The target is the Hypervirulence associated protein TUDOR domain-containing protein, possibly just one domain of it.

Target sequence: MAKYRKGSRVAWNWGNGQGEGKVDSVHTDRVEKTIKGRKQSRNGTDDNPAYVLVQEDGTTVLKLESELEKA

Starting antibody Fv, with heavy (H:) and light (L:) chains each numbered sequentially: VH: QVQLQQSAAELARPGASVKMSCKASGYTFTKYEMHWVKQRPGQGLEWIGYIIPQYGNTEYNQNFKDKTTLTADKSSSTAYMQLNSLTSEDSAVYYCARNNDHGAFAYWGQGTLVTVSA VL: DIVLTQSPASLAVSLGQRATISCRASESLLEYGSNLLNWFQQTPGQPPKLLIYGASNLESGVPARFSGSGSGTDFSLNIHPMEEDDTAMYFCQQNYEIPLTFGGGTKLEIK

This is the structural model for those sequences.
């Protein structure tokens, strides 16, 4: 069971800071998105789903559940 | 057979807190979110939030995040909702509800009436 | 937040006739070919009862005189033929995105 739903706000560590975003979709398989002209991917599983996240500026981010915490 | 049995009605003073329960039976408690819904007399339905009993993870409607605390006890298959700093606006029936496998609230508790009076 | 606007607020229908209740969403509720809109019936003193899930799917045990239609932002609940037991409040509810929201309700009664 996924920890987060569409509309959840989540955070992740990035460099020395923290990113935040809103869950757009949840995937228990491989998800691939073109972000700024480059393909990015995450391999979601039932135990560690992949999340498509959208930041306030419209930026798409891909993360596994294990990389996320509630914002 | 899925059943959600809610605790008895509460009578409270303004400023107090109440904690109500929702005991689940007939399914694996940790496989489903437990949602809470408010209904003031003669009025519509307002979604409060949910808990995922397996992880203790919660999501709140922003209108309730400073008002409510959702918890769950896996060993007793019971979800709890605590309301703090009660005002007359908190007088309502509170329901627990569980989704079916299609994302719709097919199972509801009978409701817990909270009455806040000076 | 997604606002659901129901109309009419109140409706009286003769026995055996058709009742139609509208729900309009402020954003599309369509996700991968499925409309994440549900319909509930509520009689006084009782919890809501699920009638329709996914805009048009009849919940188990609900009479076939209830039906749902619509897609995207515009949805309808249809009751035909109207029966005495159908006097109740009716609510639409979206499960597309948190916070989950309900329509304001429609009171349906026998004319």
């Amino acid at each position: 069971m996924a920890k987060y739903r569409k509309g959840s706000r989540v955070a992740w560590n990035w460099g020395n800071g923290q990113g935040e975003g809103k869950v757009d979709s949840v995937h228990t398989d491989r998800v691939e998105k073109t972000i700024k002209g480059r393909k990015q991917s995450r391999n979601g599983t039932d135990d560690n789903p992949a999340y498509v996240l959208v930041q306030e500026d419209g930026t798409t981010v891909l993360k596994l559940e294990s990389e996320l915490e509630k914002a | 057979q899925v059943q959600l049995q809610q605790s008895a009605a509460e009578l409270a003073r303004p400023g107090a807190s109440v904690k109500m329960s929702c005991k689940a039976s007939g399914y694996t408690f940790t496989k489903y979110e437990m949602h809470w819904v408010k209904q003031r007399p003669g009025q519509g339905l307002e979604w409060i939030g949910y808990i995922i009993p397996q992880y203790g993870n919660t999501e709140y409607n922003q209108n309730f995040k400073d008002k409510t605390t959702l918890t769950a006890d896996k060993s007793s298959s019971t979800a709890y909702m605590q309301l703090n700093s009660l005002t007359s606006e908190d007088s309502a029936v509170y329901y627990c509800a569980r989704n079916n496998d299609h994302g719709a609230f097919a199972y509801w508790g009978q409701g817990t009436l909270v009455t806040v009076s000076a | 937040d997604i606002v659901l606007t129901q109309s009419p607020a109140s409706l009286a229908v003769s026995l055996g006739q058709r009742a139609t209740i509208s729900c309009r969403a402020s954003e599309s509720l369509l996700e991968y070919g499925s409309n994440l809109l549900n319909w509930f019936q509520q009689t006084p003193g009782q919890p809501p009862k699920l009638l329709i899930y996914g805009a048009s799917n009849l919940e188990s045990g609900v009479p076939a005189r209830f039906s749902g239609s619509g897609s995207g932002t515009d949805f309808s609940l249809n009751i035909h033929p109207m029966e005495e037991d159908d006097t109740a409040m009716y609510f639409c509810q979206q499960n597309y995105e948190i916070p989950l929201t309900f329509g304001g309700g429609t009171k349906l009664e026998i004319k």

Every structure and every verdict on binding here is a prediction from a modeled interface, not a measurement.

## Design 1: CDR-H1, CDR-H2 and CDR-L3

Assuming the binder acquires H:Thr30Ile + H:Asn57Arg + L:Tyr96Arg, the complex is predicted to be far less stable than that of the parent, meaning the best design so far. In the parent, H:Asn57 hydrogen-bonds to the backbone of target Lys3, L:Tyr96 rests against target Lys6, and H:Thr30 makes no lasting contact.

The mutant has no reliable placement on the target. Arginines beside target lysines may be repelled, but we cannot single out one mutation.

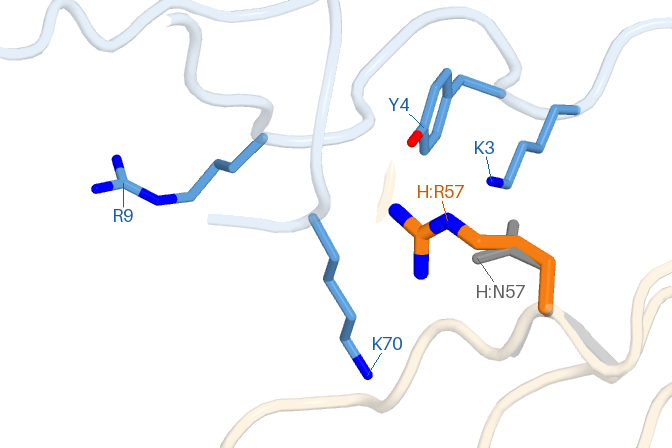
H:Asn57Arg near target Lys3, Tyr4, Arg9 and Lys70, with the old side chain gray, the new one orange and target residues blue. These views use one predicted model apiece and draw its polar contacts as dashes; the text goes by what most predictions agree on, which may be fewer bonds.

## Design 2: CDR-H2 and CDR-L3

Provided H:Ile52Leu + L:Ile98Leu is present, the binder's hold is expected to loosen greatly. H:Ile52 lies against target Met1 and Lys3. L:Ile98 packs against target Gly7 and Ser8 and forms a backbone-to-backbone hydrogen bond with target Lys6.

With leucines, no dependable complex emerges. Leucine is as hydrophobic as isoleucine but branches farther from the backbone, so shape may matter at either site.

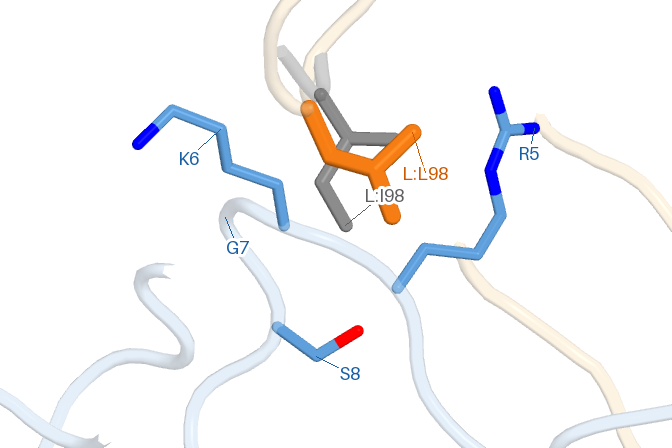
L:Ile98Leu beside target Arg5, Lys6, Gly7 and Ser8.

## Design 3: CDR-L3

L:Ile98Thr may render the binder far less potent than the parent in predicted binding. Threonine keeps the beta branch but is smaller and polar, and the binding mode becomes uncertain. We infer that branching alone is not enough beside target Gly7 and Ser8, and that nonpolar surface matters too.

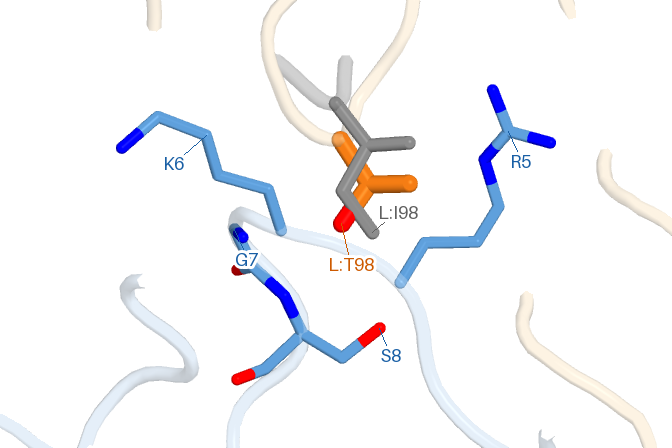
L:Ile98Thr with target Arg5, Lys6, Gly7 and Ser8.

## Design 4: CDR-H2

Assuming the binder acquires H:Tyr50Trp, the modeled complex is less stable. H:Tyr50 packs against target Arg5, a loop residue that also forms a salt bridge with H:Glu33 and a hydrogen bond with L:Asn95.

Aromatic rings generally suit arginine's flat, charged end, yet tryptophan yields no convincing arrangement. The larger ring may not fit among these neighbors.

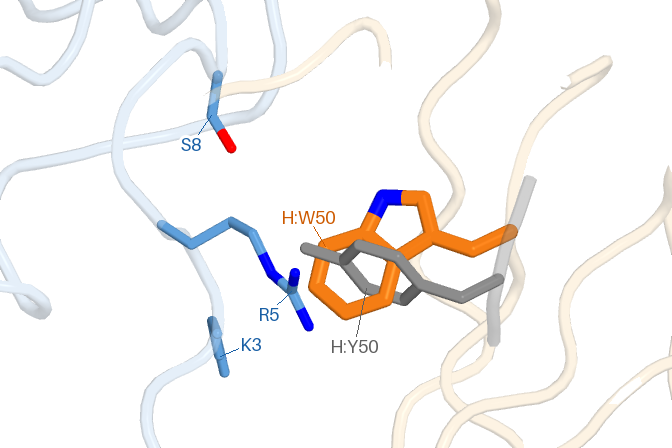
H:Tyr50Trp near target Lys3, Arg5 and Ser8.

## Design 5: CDR-H1

Provided H:Thr30Leu is present, the predicted grip stays about the same. Neither threonine nor leucine keeps steady contact with the target, so the added hydrophobic surface apparently has nothing to cover. The parent is retained.

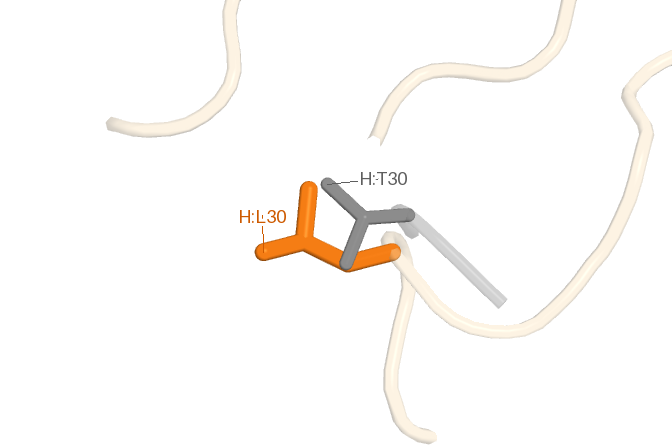
H:Thr30Leu, with no target residue near enough to draw.

## Design 6: CDR-L3

L:Ile98Met may leave the binder far less potent at binding the target, by prediction. Methionine is nonpolar but long, flexible and unbranched, and the mutant finds no trustworthy position. Taken with threonine, this suggests that the site by target Gly7 and Ser8 prefers a side chain that is both compact and hydrophobic.

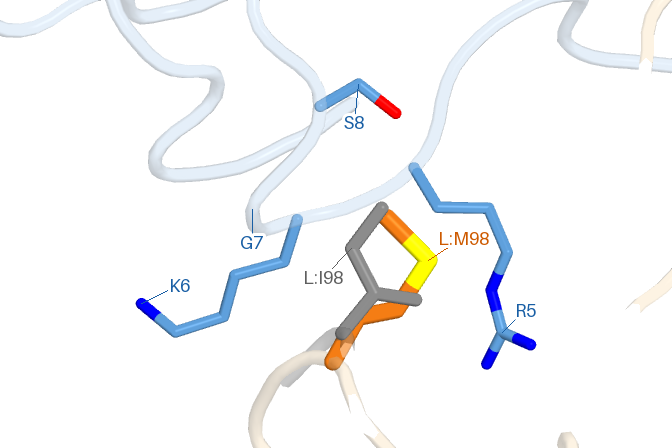
L:Ile98Met alongside target Arg5, Lys6, Gly7 and Ser8.

## Design 7: CDR-H2

Assuming the binder acquires H:Gln54Lys, the complex is computed to be more stable. Neither residue touches the target consistently, so the contacts do not explain the gain. It does show that positive charge is not penalized everywhere on the binder. H:Gln54Lys is carried forward in the new parent.

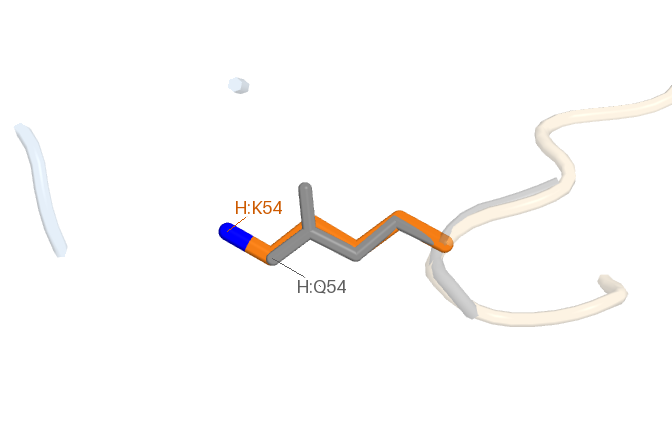
H:Gln54Lys, with no target residue within drawing range.

## Design 8: CDR-H1 and CDR-L3

Provided H:Tyr32His + L:Ile98Leu is present, the modeled hold loosens. H:His32 only grazes target Met1, as the tyrosine does. L:Leu98 keeps the backbone bond to target Lys6 and the packing against target Arg5 and Gly7, but loses target Ser8. H:Glu33 also stops packing against target Arg5.

Leucine can therefore be accommodated in this background. It may fit less well, although the histidine could share responsibility.

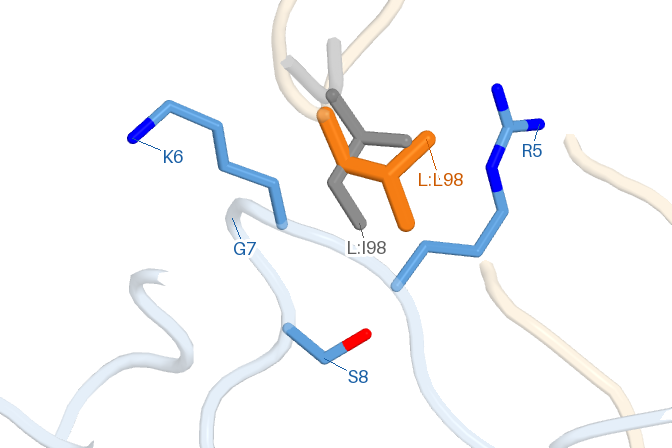
L:Ile98Leu next to target Arg5, Lys6, Gly7 and Ser8.

## Design 9: CDR-H2

H:Tyr55Leu + H:Glu59Lys may render the binder much less potent in predicted binding. In the parent, H:Tyr55 hydrogen-bonds to the backbone of target Met1 and lies along target Lys3, while H:Glu59 packs against and hydrogen-bonds to target Ser8.

No reliable complex remains. Leucine has neither ring nor hydroxyl, and lysine reverses a charge close to target Lys70. Either could be costly.

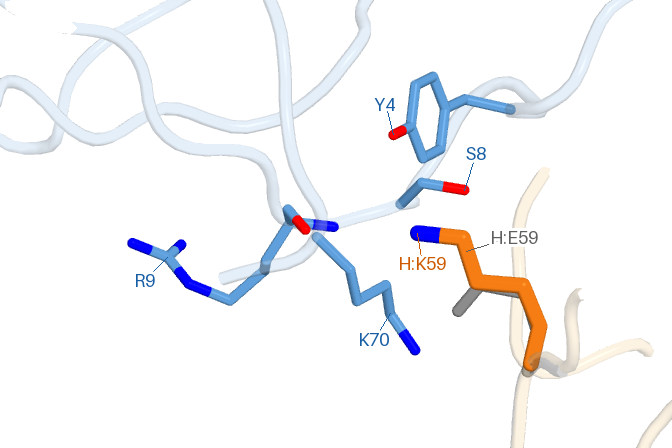
H:Glu59Lys laid onto the parent's pose, near target Tyr4, Ser8, Arg9 and Lys70.

## Design 10: CDR-H1 and CDR-H2

Assuming the binder acquires H:Thr30Asp + H:Lys31Val + H:Tyr55Phe, the complex is expected to be less stable. H:Asp30 gives up the threonine's faint contact with target Met1, while H:Val31 brushes that residue just as the lysine does.

H:Phe55 still packs against target Lys3 but, lacking the hydroxyl, loses the bond to the target Met1 backbone. That is a plausible cause, though it is not tested alone.

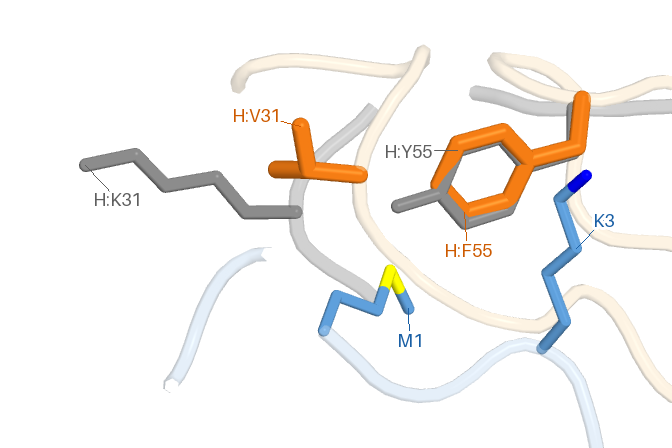
H:Tyr55Phe and H:Lys31Val near target Met1 and Lys3.

## Design 11: CDR-H2 and CDR-L3

Provided H:Tyr50Val + L:Tyr96Pro + L:Leu100Phe is present, the predicted hold loosens sharply. In the parent, H:Tyr50 packs against target Arg5, L:Tyr96 against target Lys6, and L:Leu100 only just reaches target Arg5.

The mutant cannot be placed with confidence. Removing the tyrosines takes rings away from long basic side chains, and proline may distort CDR-L3. The phenylalanine's own effect cannot be read from this combination.

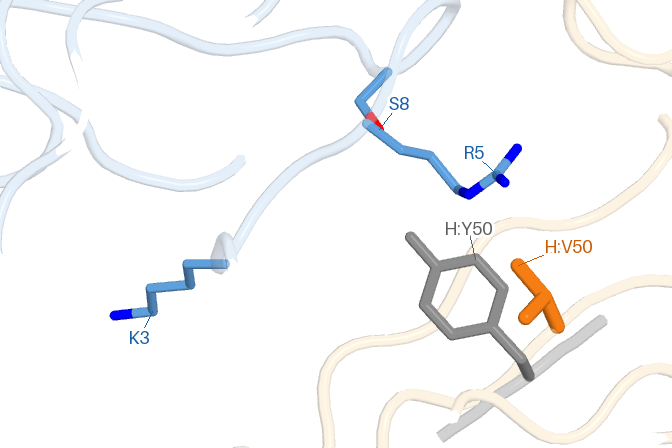
H:Tyr50Val near target Lys3, Arg5 and Ser8.

## Design 12: CDR-H2 and CDR-L1

H:Tyr55Val + L:Tyr32Asn may make the binder far less potent, as modeled. H:Val55 loses the tyrosine's contacts with target Met1 and Lys3, and L:Asn32 loses the packing against target His27. Both replacements seem too short to reach.

The losses spread: H:Glu33 no longer packs against target Arg5, nor H:Ile52 against target Lys3, nor L:Glu97 against target Gly7.

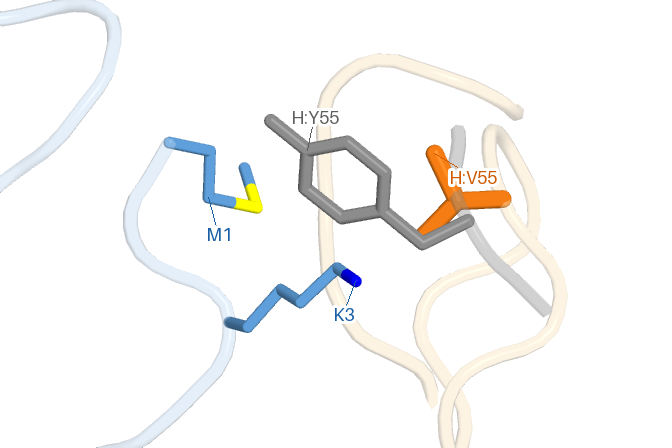
H:Tyr55Val with target Met1 and Lys3.

## Design 13: CDR-L1 and CDR-L3

Assuming the binder acquires L:Tyr32Arg + L:Ile98Val, the complex is predicted to be more stable. Where the tyrosine packs against target His27, L:Arg32 hydrogen-bonds to it and to the backbone of target Val26. Arginine's length and hydrogen-bond donors seem suited to this strand.

L:Val98, hydrophobic and beta-branched like isoleucine, keeps the backbone bond to target Lys6 and the packing against target Arg5 and Gly7. It loses target Ser8, so that contact appears dispensable. The L:Asn95 hydrogen bond to target Arg5 and the L:Glu97 packing against target Gly7 also disappear. Both mutations enter the parent, and neither can be credited separately.

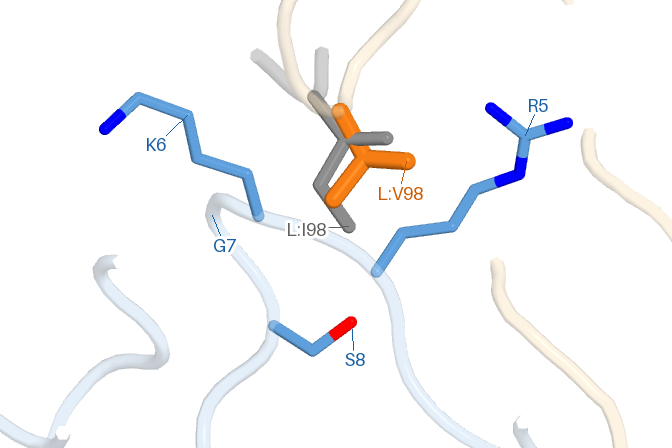
L:Ile98Val beside target Arg5, Lys6, Gly7 and Ser8.

## Design 14: CDR-H1 and CDR-H2

Provided H:Tyr32Asn + H:Tyr55Leu + H:Glu59Asp is present, the computed grip loosens. H:Asn32 skims target Met1 as before. H:Leu55 packs against target Lys3 but no longer against target Met1.

H:Asp59 keeps the hydrogen bond to target Ser8 but loses the glutamate's salt bridge with target Lys70. The charge is unchanged, so the shorter side chain probably lacks the reach.

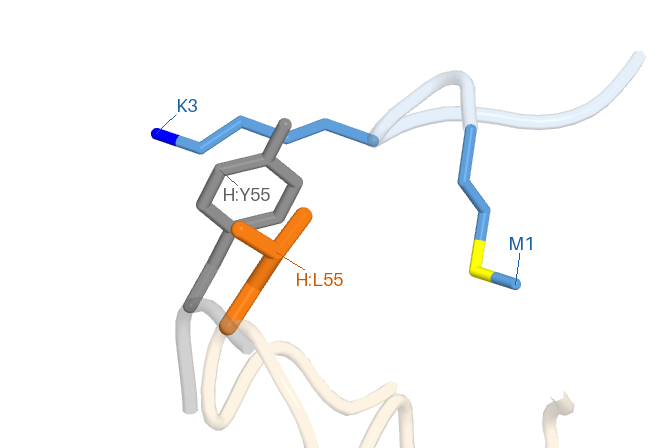
H:Tyr55Leu near target Met1 and Lys3.

## Design 15: CDR-H3 and CDR-L3

H:Ala104Gly + L:Asn95Asp + L:Leu100Phe may render the binder more potent than the parent in predicted binding. H:Gly104, like the alanine, has no steady target contact. L:Asp95 only grazes target Arg5, as the asparagine does, so its charge could help but forms no salt bridge.

L:Phe100 turns leucine's marginal contact with target Arg5 into real packing. A ring against arginine is an attractive explanation, but the mutations are not separated. All three are kept.

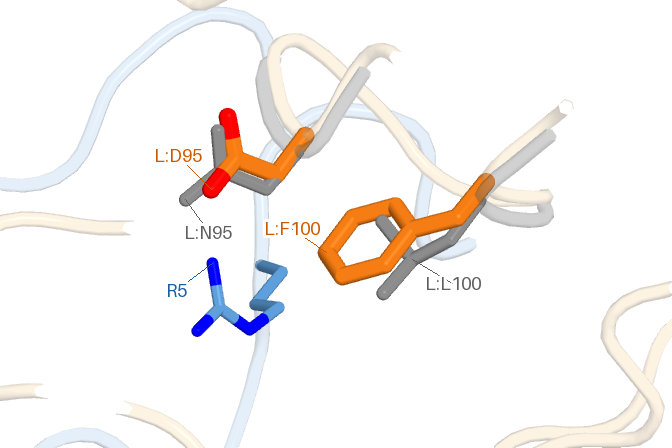
L:Leu100Phe and L:Asn95Asp around target Arg5.

## What the predictions favor

Design 15 is the best overall, with a confidently modeled interface and far better predicted binding than the start. It carries H:Gln54Lys + H:Ala104Gly + L:Tyr32Arg + L:Asn95Asp + L:Ile98Val + L:Leu100Phe.

Final sequence: VH: QVQLQQSAAELARPGASVKMSCKASGYTFTKYEMHWVKQRPGQGLEWIGYIIPKYGNTEYNQNFKDKTTLTADKSSSTAYMQLNSLTSEDSAVYYCARNNDHGGFAYWGQGTLVTVSA VL: DIVLTQSPASLAVSLGQRATISCRASESLLERGSNLLNWFQQTPGQPPKLLIYGASNLESGVPARFSGSGSGTDFSLNIHPMEEDDTAMYFCQQDYEVPFTFGGGTKLEIK

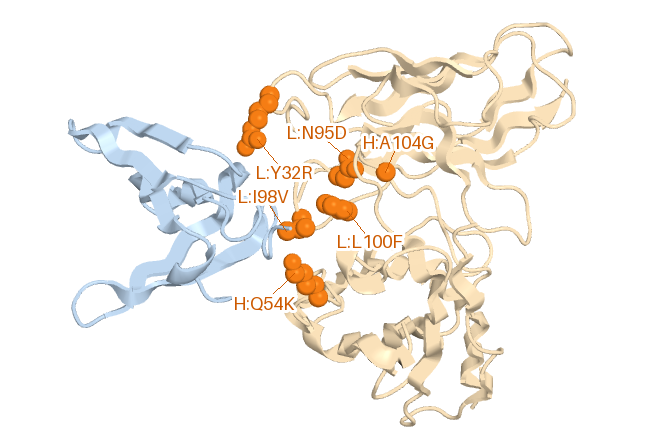
The final complex, with the target pale blue, the binder pale orange and side chains that differ from the start as orange spheres.

The predictions favor a binder that grips the target's basic N-terminal stretch through CDR-H2 and CDR-L3. Target Arg5 is central, meeting an acid at H:Glu33 and rings at H:Tyr50 and L:Phe100. Target Met1 and Lys3 take packing from H:Ile52 and H:Tyr55, with backbone hydrogen bonds from H:Tyr55 and H:Asn57. In the final model H:Lys54 also lies against target Met1.

Target Lys6 rests against L:Tyr96 and L:Glu97 and bonds to the backbone of L:98, where a compact, beta-branched hydrophobe, isoleucine or valine, is favored. At the edges, the models prefer a long acid at H:59 for target Ser8 and Lys70, and a long hydrogen-bond donor at L:32 for target Val26 and His27.

The clearest things to avoid, each tested alone, are threonine or methionine at L:98 and tryptophan at H:50. On evidence from combined mutations only, the predictions also discourage replacing H:Tyr55 or L:Tyr96, shortening H:Glu59, and putting positive charge at H:57, H:59 or L:96, close to the target's own lysines.